Student: Which surface does this 64-residue minibinder cover on its target, a bacterial chemotaxis phosphatase CheX-like domain-containing protein?

Target: MSKQEQFTDAIIQSCAEIFEMMLPLSMTEKMQQRPLPFDLKTLEFGDDMIASIGLTGEYNGTISLYLSTQMALDMAGWLMEDQYSEMCAEVYESVGEIINMIAGGLKNRMSTDDHDIFDVSIPIMISGKDKQVFHGKNKEHIGVPIDTDKGLFFIALVLDRH

Starting binder: MRILPPSFDDDGNYYFVIIDDNGNEIIIYLKDPDDEVEIVESPDGFVYVYDKDGNVVVVFRKRR

Backbone model:
Amino acid sequence: MSKQEQFTDAIIQSCAEIFEMMLPLSMTEKMQQRPLPFDLKTLEFGDDMIASIGLTGEYNGTISLYLSTQMALDMAGWLMEDQYSEMCAEVYESVGEIINMIAGGLKNRMSTDDHDIFDVSIPIMISGKDKQVFHGKNKEHIGVPIDTDKGLFFIALVLDRH
Amino acid sequence: MRILPPSFDDDGNYYFVIIDDNGNEIIIYLKDPDDEVEIVESPDGFVYVYDKDGNVVVVFRKRR
Repeated sequence: MSKQEQFTDAIIQSCAEIFEMMLPLSMTEKMQQRPLPFDLKTLEFGDDMIASIGLTGEYNGTISLYLSTQMALDMAGWLMEDQYSEMCAEVYESVGEIINMIAGGLKNRMSTDDHDIFDVSIPIMISGKDKQVFHGKNKEHIGVPIDTDKGLFFIALVLDRH
Repeated sequence: MRILPPSFDDDGNYYFVIIDDNGNEIIIYLKDPDDEVEIVESPDGFVYVYDKDGNVVVVFRKRR
């Protein structure tokens, strides 16, 4: 299994665990087939909101969650047992915690018993569909669609070449 | 966390850069070359970056 395939599988498993344990989201049967990674430079997803977190260690880069603003509001509602109709600090905090947990799950799945593959930084939430995120040339880009019963998410992993 | 003011790249695209404490760069492209960014530290513990129209573009938790 290639390193790219290992990262893709770990991302899917981390999302599945976090979504099903913390949120009322279930992976669809489509997700039971391993999706092929693709180059995010041509990706047209992530039109409402992006939650991104830095990775530093054996691999350096970022992992990002692309989601609609409505899904961000719903996530906060589920986590806080409340209802949100507009973006606020609690919604940003909730989305930040979700990407942090997904990144932590990726870390745990890719680390060995005696070596952590990377550490995670502080989440950054980016909004506005006219904004695009780019991590520069000479990077490995892995895009993973995450199809759930309540909507489609995208994970973007961007790594410096090892 | 460090935010660089907007600039043009070699291809004429307008963007600004966020650099985390470990040097990871996130580049955010702006469609309007007249756009601006305003950085506000909020009492709620977050830093907000606004565009010229007052829309929130970036949010991250302040680390003192």

Tutor: Mainly exposed strands, their connecting loop and a neighbouring helix. Every structure and binding effect we discuss is a computational prediction, not a measurement.

Student: What's the likely effect of proline in place of the binder's Arg61?

Tutor: Likely a loss in binding. This strand position trades a salt bridge with target Glu93 for packing against Ile122. Proline has no charge and fits strands poorly, and either could matter.

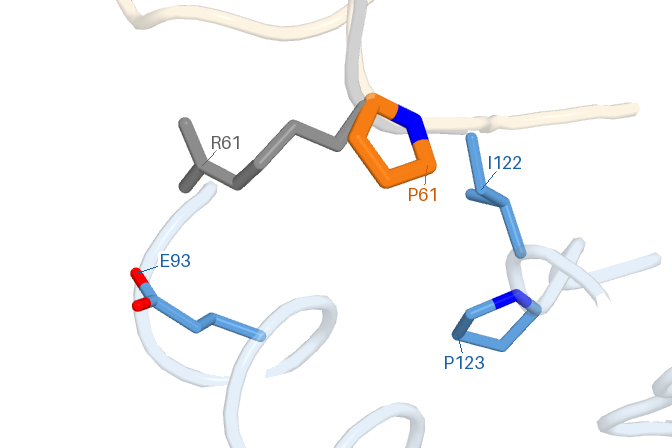
Proline in place of Arg61 near target Glu93, Ile122 and Pro123, with the old side chain gray, the new orange and target residues blue. Each close-up shows one of several predicted models, with close polar atoms joined by dashes; the text counts only contacts that most of the models share.

Student: Is the interaction reinforced by leucine in place of Lys31 plus isoleucine in place of Val57?

Tutor: No, likely undermined. Loop position 31 still touches target Asp130, and strand position 57 keeps its contacts with Ser127 and Lys131. Losing a positive charge beside Asp130 might hurt, but this trial cannot separate the edits.

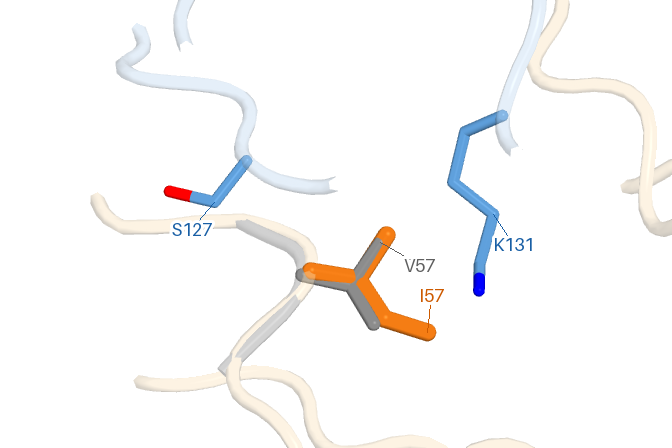
Isoleucine in place of Val57, with target Ser127 and Lys131.

Student: Would leucine in place of Ile26, with serine in place of Asp44, improve our binder?

Tutor: No, a large predicted setback. Leu26, on a strand, gains packing against target Ile124. However, loop residue 44 leaves the helix at Ala89, and binder Phe46 loses Tyr92, suggesting a looser hold there.

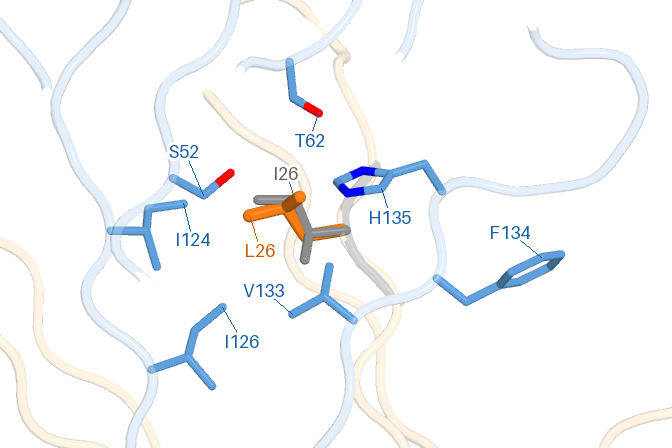
Leucine in place of Ile26, with target residues including Ile124 and Ile126.

Student: What would you expect from aspartate in place of Ile28?

Tutor: Probably much weaker binding. Asp28 gains a salt bridge to target Lys131 but loses Ile126, and its strand neighbours lose their backbone hydrogen bonds to Phe134 and Gln132. Aspartate, a poor strand former, may disrupt the pairing.

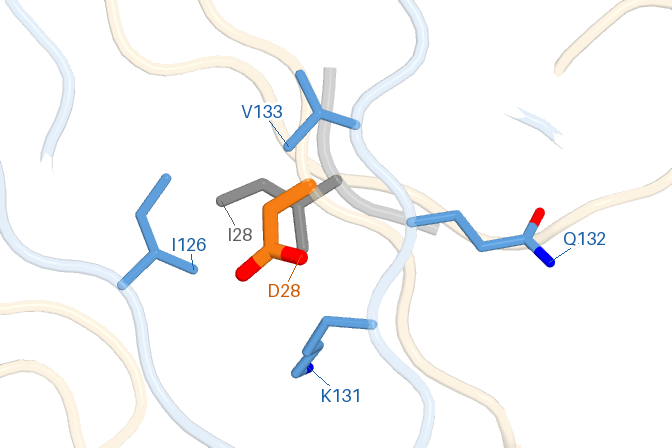
Aspartate in place of Ile28, with target Ile126, Lys131, Gln132 and Val133.

Student: Does proline in place of Ile27 raise binding?

Tutor: It doesn't; predicted binding falls. This strand residue still touches target Phe134, but their backbone hydrogen bond disappears, presumably because proline has no amide hydrogen to donate.

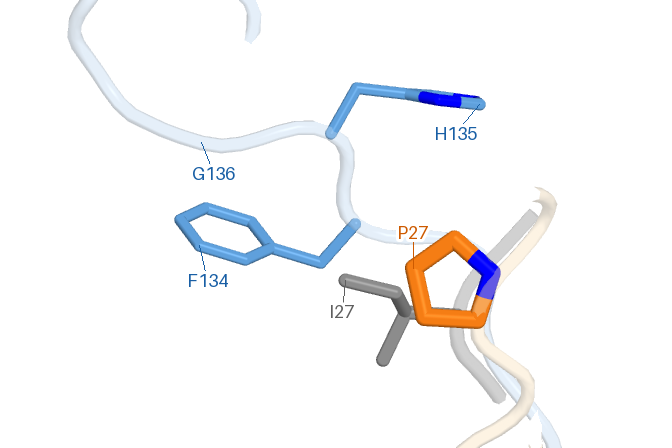
Proline in place of Ile27, with target Phe134, His135 and Gly136.

Student: Do phenylalanine in place of Met1 and arginine in place of Lys31 push affinity up or down?

Tutor: Far down, as modelled. Terminal Phe1 touches target Ile122 as well as Ile124, and Arg31 stays against Asp130. Binder Ile26 gains Ile124 while Ile28 loses Lys131. These small changes don't explain the drop.

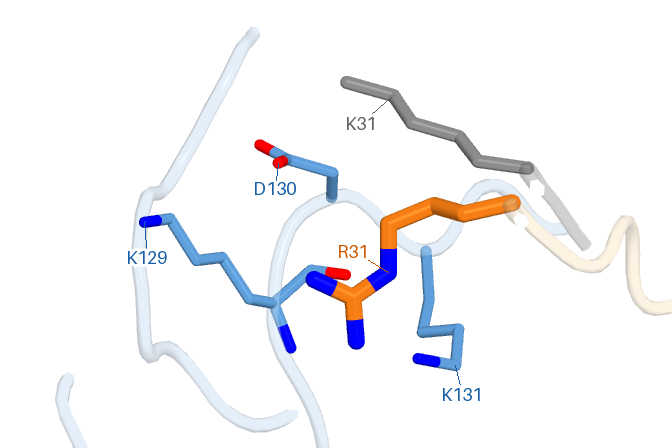
Arginine in place of Lys31, with target Lys129, Asp130 and Lys131.

Student: What's the likely effect of isoleucine in place of Val57 alone?

Tutor: Likely a gain, making this the current lead. Ile57 keeps the backbone bond to target Ser127 and the packing against Lys131, perhaps filling the space better while still suiting a strand. Binder Lys31 also gains a salt bridge to target Glu44. This points to Leu31 as the liability in the earlier pairing.

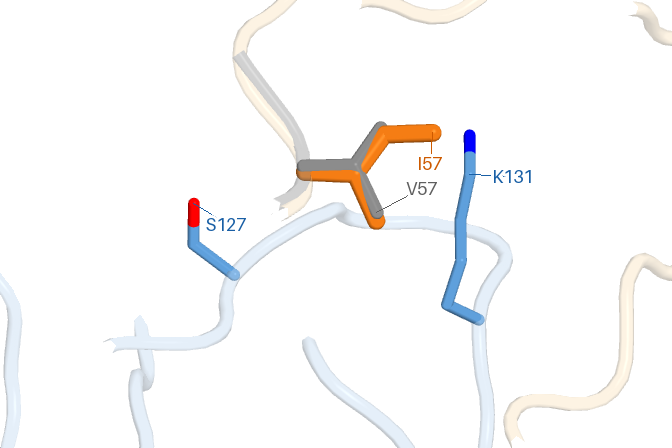
Isoleucine in place of Val57, beside target Ser127 and Lys131.

Student: Is the interaction reinforced by aspartate in place of Tyr29 plus isoleucine in place of Phe46?

Tutor: No, likely badly undermined, and the binder's placement becomes too uncertain to read new contacts. Both edits remove aromatic rings from strands: Tyr29 lies against target Phe134, and Phe46 against Ala89, Tyr92 and Glu93. Either loss could be responsible.

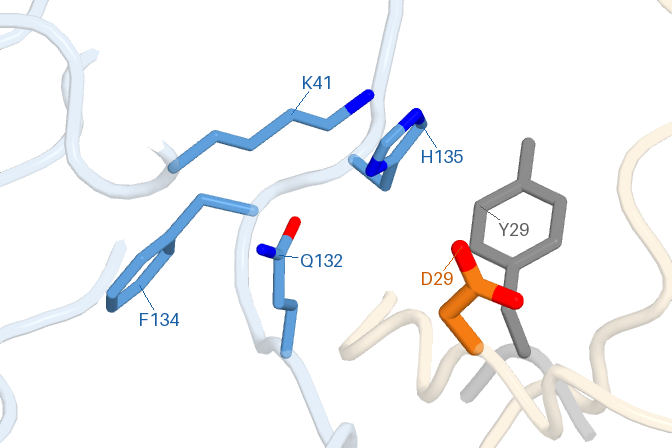
Aspartate in place of Tyr29, with target Lys41, Gln132, Phe134 and His135.

Student: Would aspartate in place of Ile28 improve the current lead?

Tutor: No, a large predicted setback. Position 28 still touches target Ile126, but the binder shifts, with Asn22 losing Thr56 and Ile26 losing Ile126. A charge seems ill suited to this hydrophobic spot.

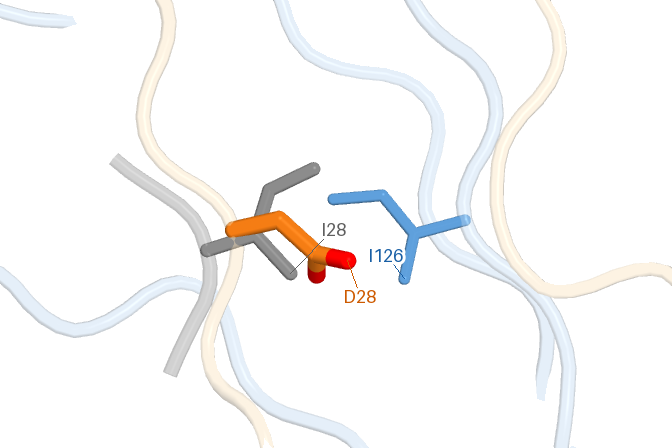
Aspartate in place of Ile28 near target Ile126, with the old binder laid onto the new pose.

Student: What would you expect from arginine in place of Ile27 and leucine in place of Lys31?

Tutor: Probably much weaker binding. Arg27 keeps its contacts with target Phe134, but Leu31 loses the Glu44 salt bridge and a backbone bond to Asp130, and the binder shifts. That fits a preference for lysine there, though arginine may contribute.

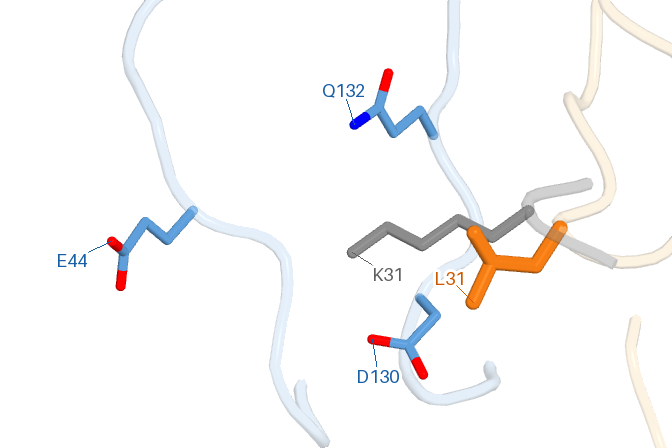
Leucine in place of Lys31, with target Glu44, Asp130 and Gln132.

Student: Does aspartate in place of Tyr29, with tryptophan in place of Phe46, raise binding?

Tutor: It doesn't; predicted binding drops sharply. Trp46 keeps the helix contacts and adds target Met125. Asp29 retains its backbone bond to Gln132 but loses Phe134, and Lys31's salt bridge goes. Both trials with Asp29 fare badly, casting suspicion on it without isolating it.

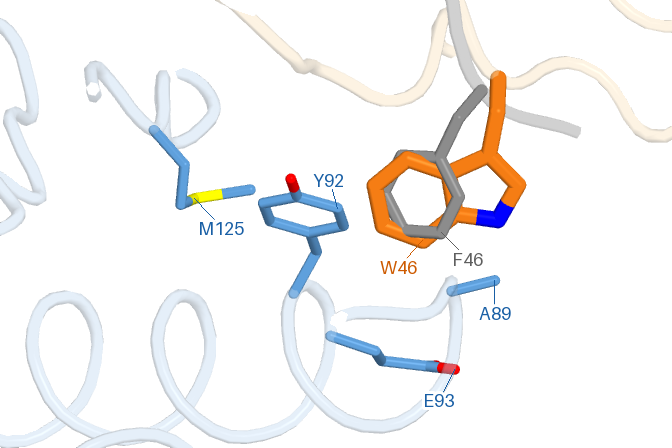
Tryptophan in place of Phe46, with target Ala89, Tyr92, Glu93 and Met125.

Student: Do leucine in place of Ile26 and serine in place of Asp35 push affinity up or down?

Tutor: Down, by prediction. Leu26 extends its packing from target Ile126 to Ile124, Val133 and His135. But loop residue 35 loses its salt bridge to Lys131, and those of binder Asp51 and Lys31 also vanish. The lost charge pairs may outweigh the packing.

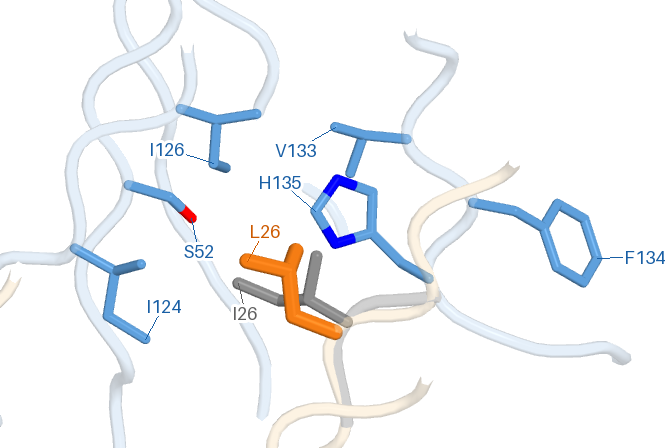
Leucine in place of Ile26, with target residues including Ile124, Ile126, Val133 and His135.

Student: What's the likely effect of methionine in place of Ile27 and histidine in place of Lys31?

Tutor: Likely a loss. Met27 preserves the contacts with target Phe134. His31, shorter and mostly neutral, loses the Glu44 salt bridge and the Asp130 backbone bond, making it the more plausible cause.

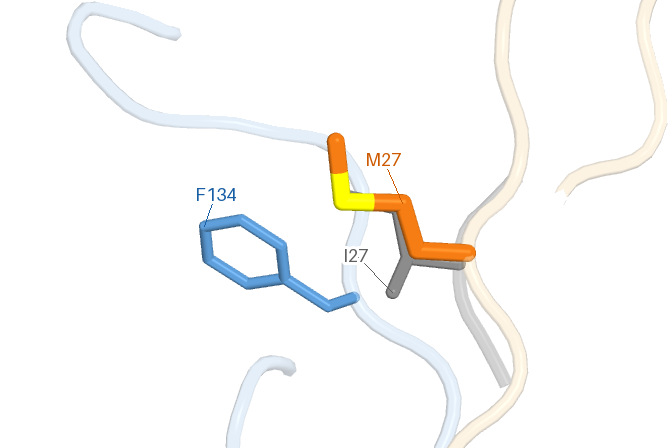
Methionine in place of Ile27, with target Phe134.

Student: Is the interaction reinforced by phenylalanine in place of Asn22 plus alanine in place of Val58?

Tutor: Yes, likely reinforced, and this becomes the current lead. Loop residue 22 gives up a hydrogen bond to target Thr56 and spreads its ring across Gly54, Leu55, Thr56, Asp119, Val120 and Ser121. Binder Asn24 gains a hydrogen bond to Gly61's backbone. Strand position 58 only grazes the target either way, so burying the ring is the more plausible explanation, though neither edit is tested alone.

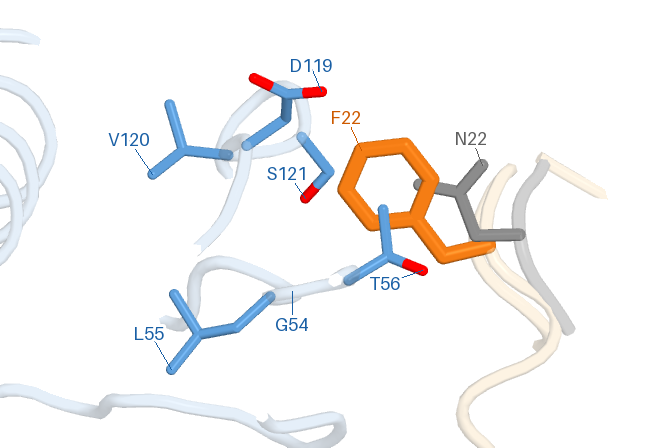
Phenylalanine in place of Asn22, with target Gly54, Leu55, Thr56, Asp119, Val120 and Ser121.

Student: Would glutamate in place of Asp21 improve the current lead?

Tutor: No, it's predicted to be a lateral change. The longer side chain reaches from its loop to target Ser121, where aspartate has no lasting contact, but that apparently adds little.

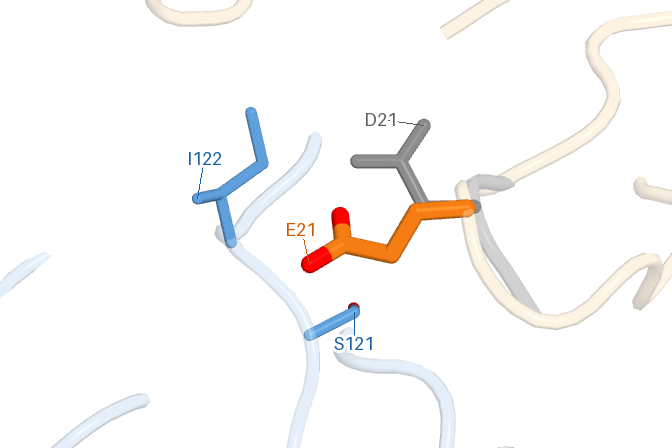
Glutamate in place of Asp21, with target Ser121 and Ile122.

Student: What would you expect from aspartate in place of Ile28 in this design?

Tutor: Probably much weaker binding. Ile28 only brushes the target here, and Asp28 gains a salt bridge to Lys131. Yet binder Tyr29 loses its backbone bond to Gln132, Leu30 loses Lys131, and Lys31 loses Asp130. Isoleucine seems to matter by keeping its neighbours in position.

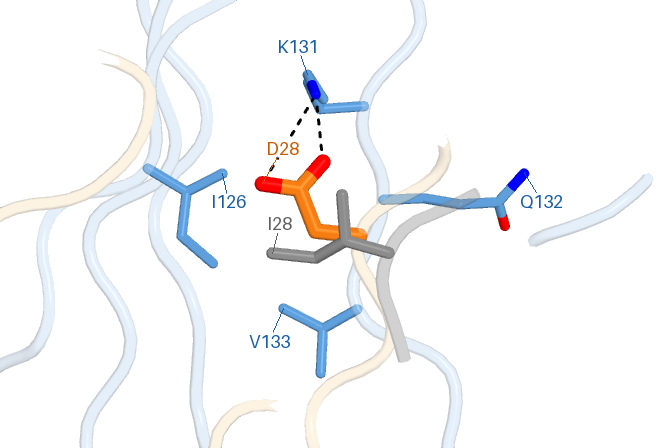
Aspartate in place of Ile28, beside target Ile126, Lys131, Gln132 and Val133.

Student: Does leucine in place of Ile27, with glutamine in place of Lys62, raise binding?

Tutor: It doesn't; predicted binding is flat. Leu27 keeps the backbone bond and packing with target Phe134, while loop position 62 has no persistent contact in either form.

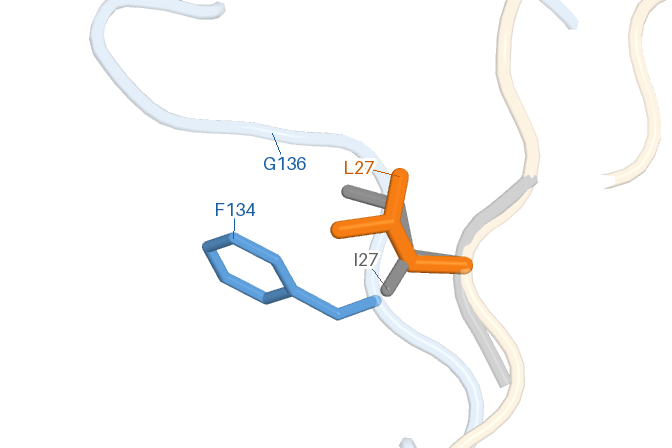
Leucine in place of Ile27, with target Phe134 and Gly136.

Student: Does lysine in place of Tyr14 push affinity up or down?

Tutor: Neither direction, the prediction suggests. This strand position makes no regular contact with the target as either residue, which probably explains its tolerance.

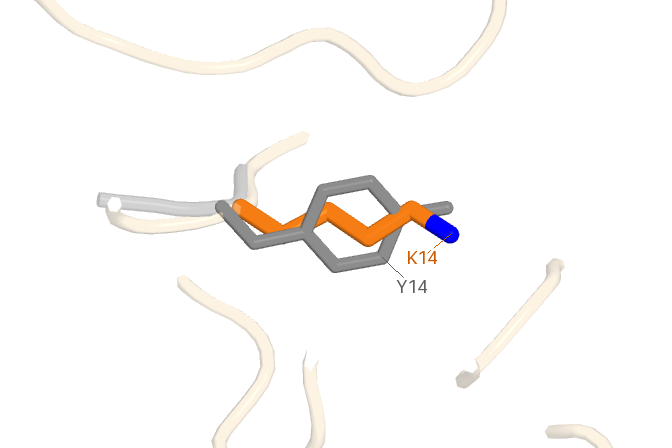
Lysine in place of Tyr14, with no target residue close enough to draw.

Student: What's the likely effect of leucine in place of Ile27 alone?

Tutor: Likely no real change. The similarly sized hydrophobic side chain still rests on target Phe134, and the backbone bond remains.

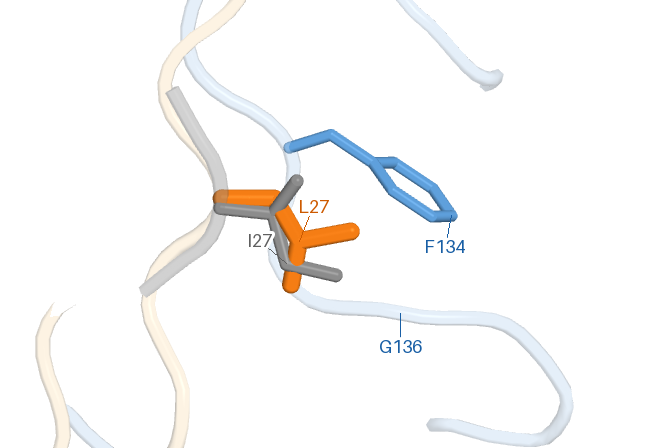
Leucine in place of Ile27, beside target Phe134 and Gly136.

Student: Which design is best overall?

Tutor: The one carrying Phe22, Ile57 and Ala58. It is predicted to bind better than the start, with a confidently modelled interface.

Final binder: MRILPPSFDDDGNYYFVIIDDFGNEIIIYLKDPDDEVEIVESPDGFVYVYDKDGNVIAVFRKRR

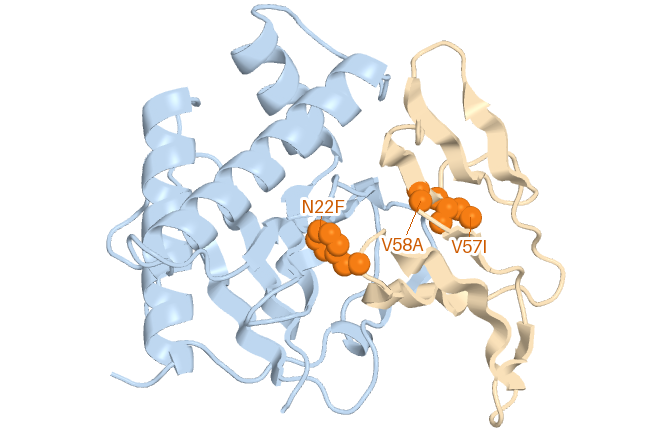
The final complex, with the target pale blue, the binder pale orange and side chains that differ from the start as orange spheres.

Student: What does this target want from a binder?

Tutor: The predictions favor two paired strands: binder positions 27 and 29 bond to the backbone of target Phe134 and Gln132, and positions 57 and 59 to Ser127 and Met125. They favor isoleucine or leucine at 27, and isoleucine at 28 and 57.

The best design sets aromatic rings on three patches: Phe22 around target Thr56, Tyr29 on Phe134 and Phe46 on the helix at Tyr92. Its Asp35 and Asp51 pair with target Lys131, and Arg61 with Glu93. Lysine appears preferred at 31, near Asp130, although its Glu44 bridge is absent from the final model.

The predictions argue against proline at 27 or 61, aspartate at 28 and probably 29, and any added salt bridge that costs the strand pairing.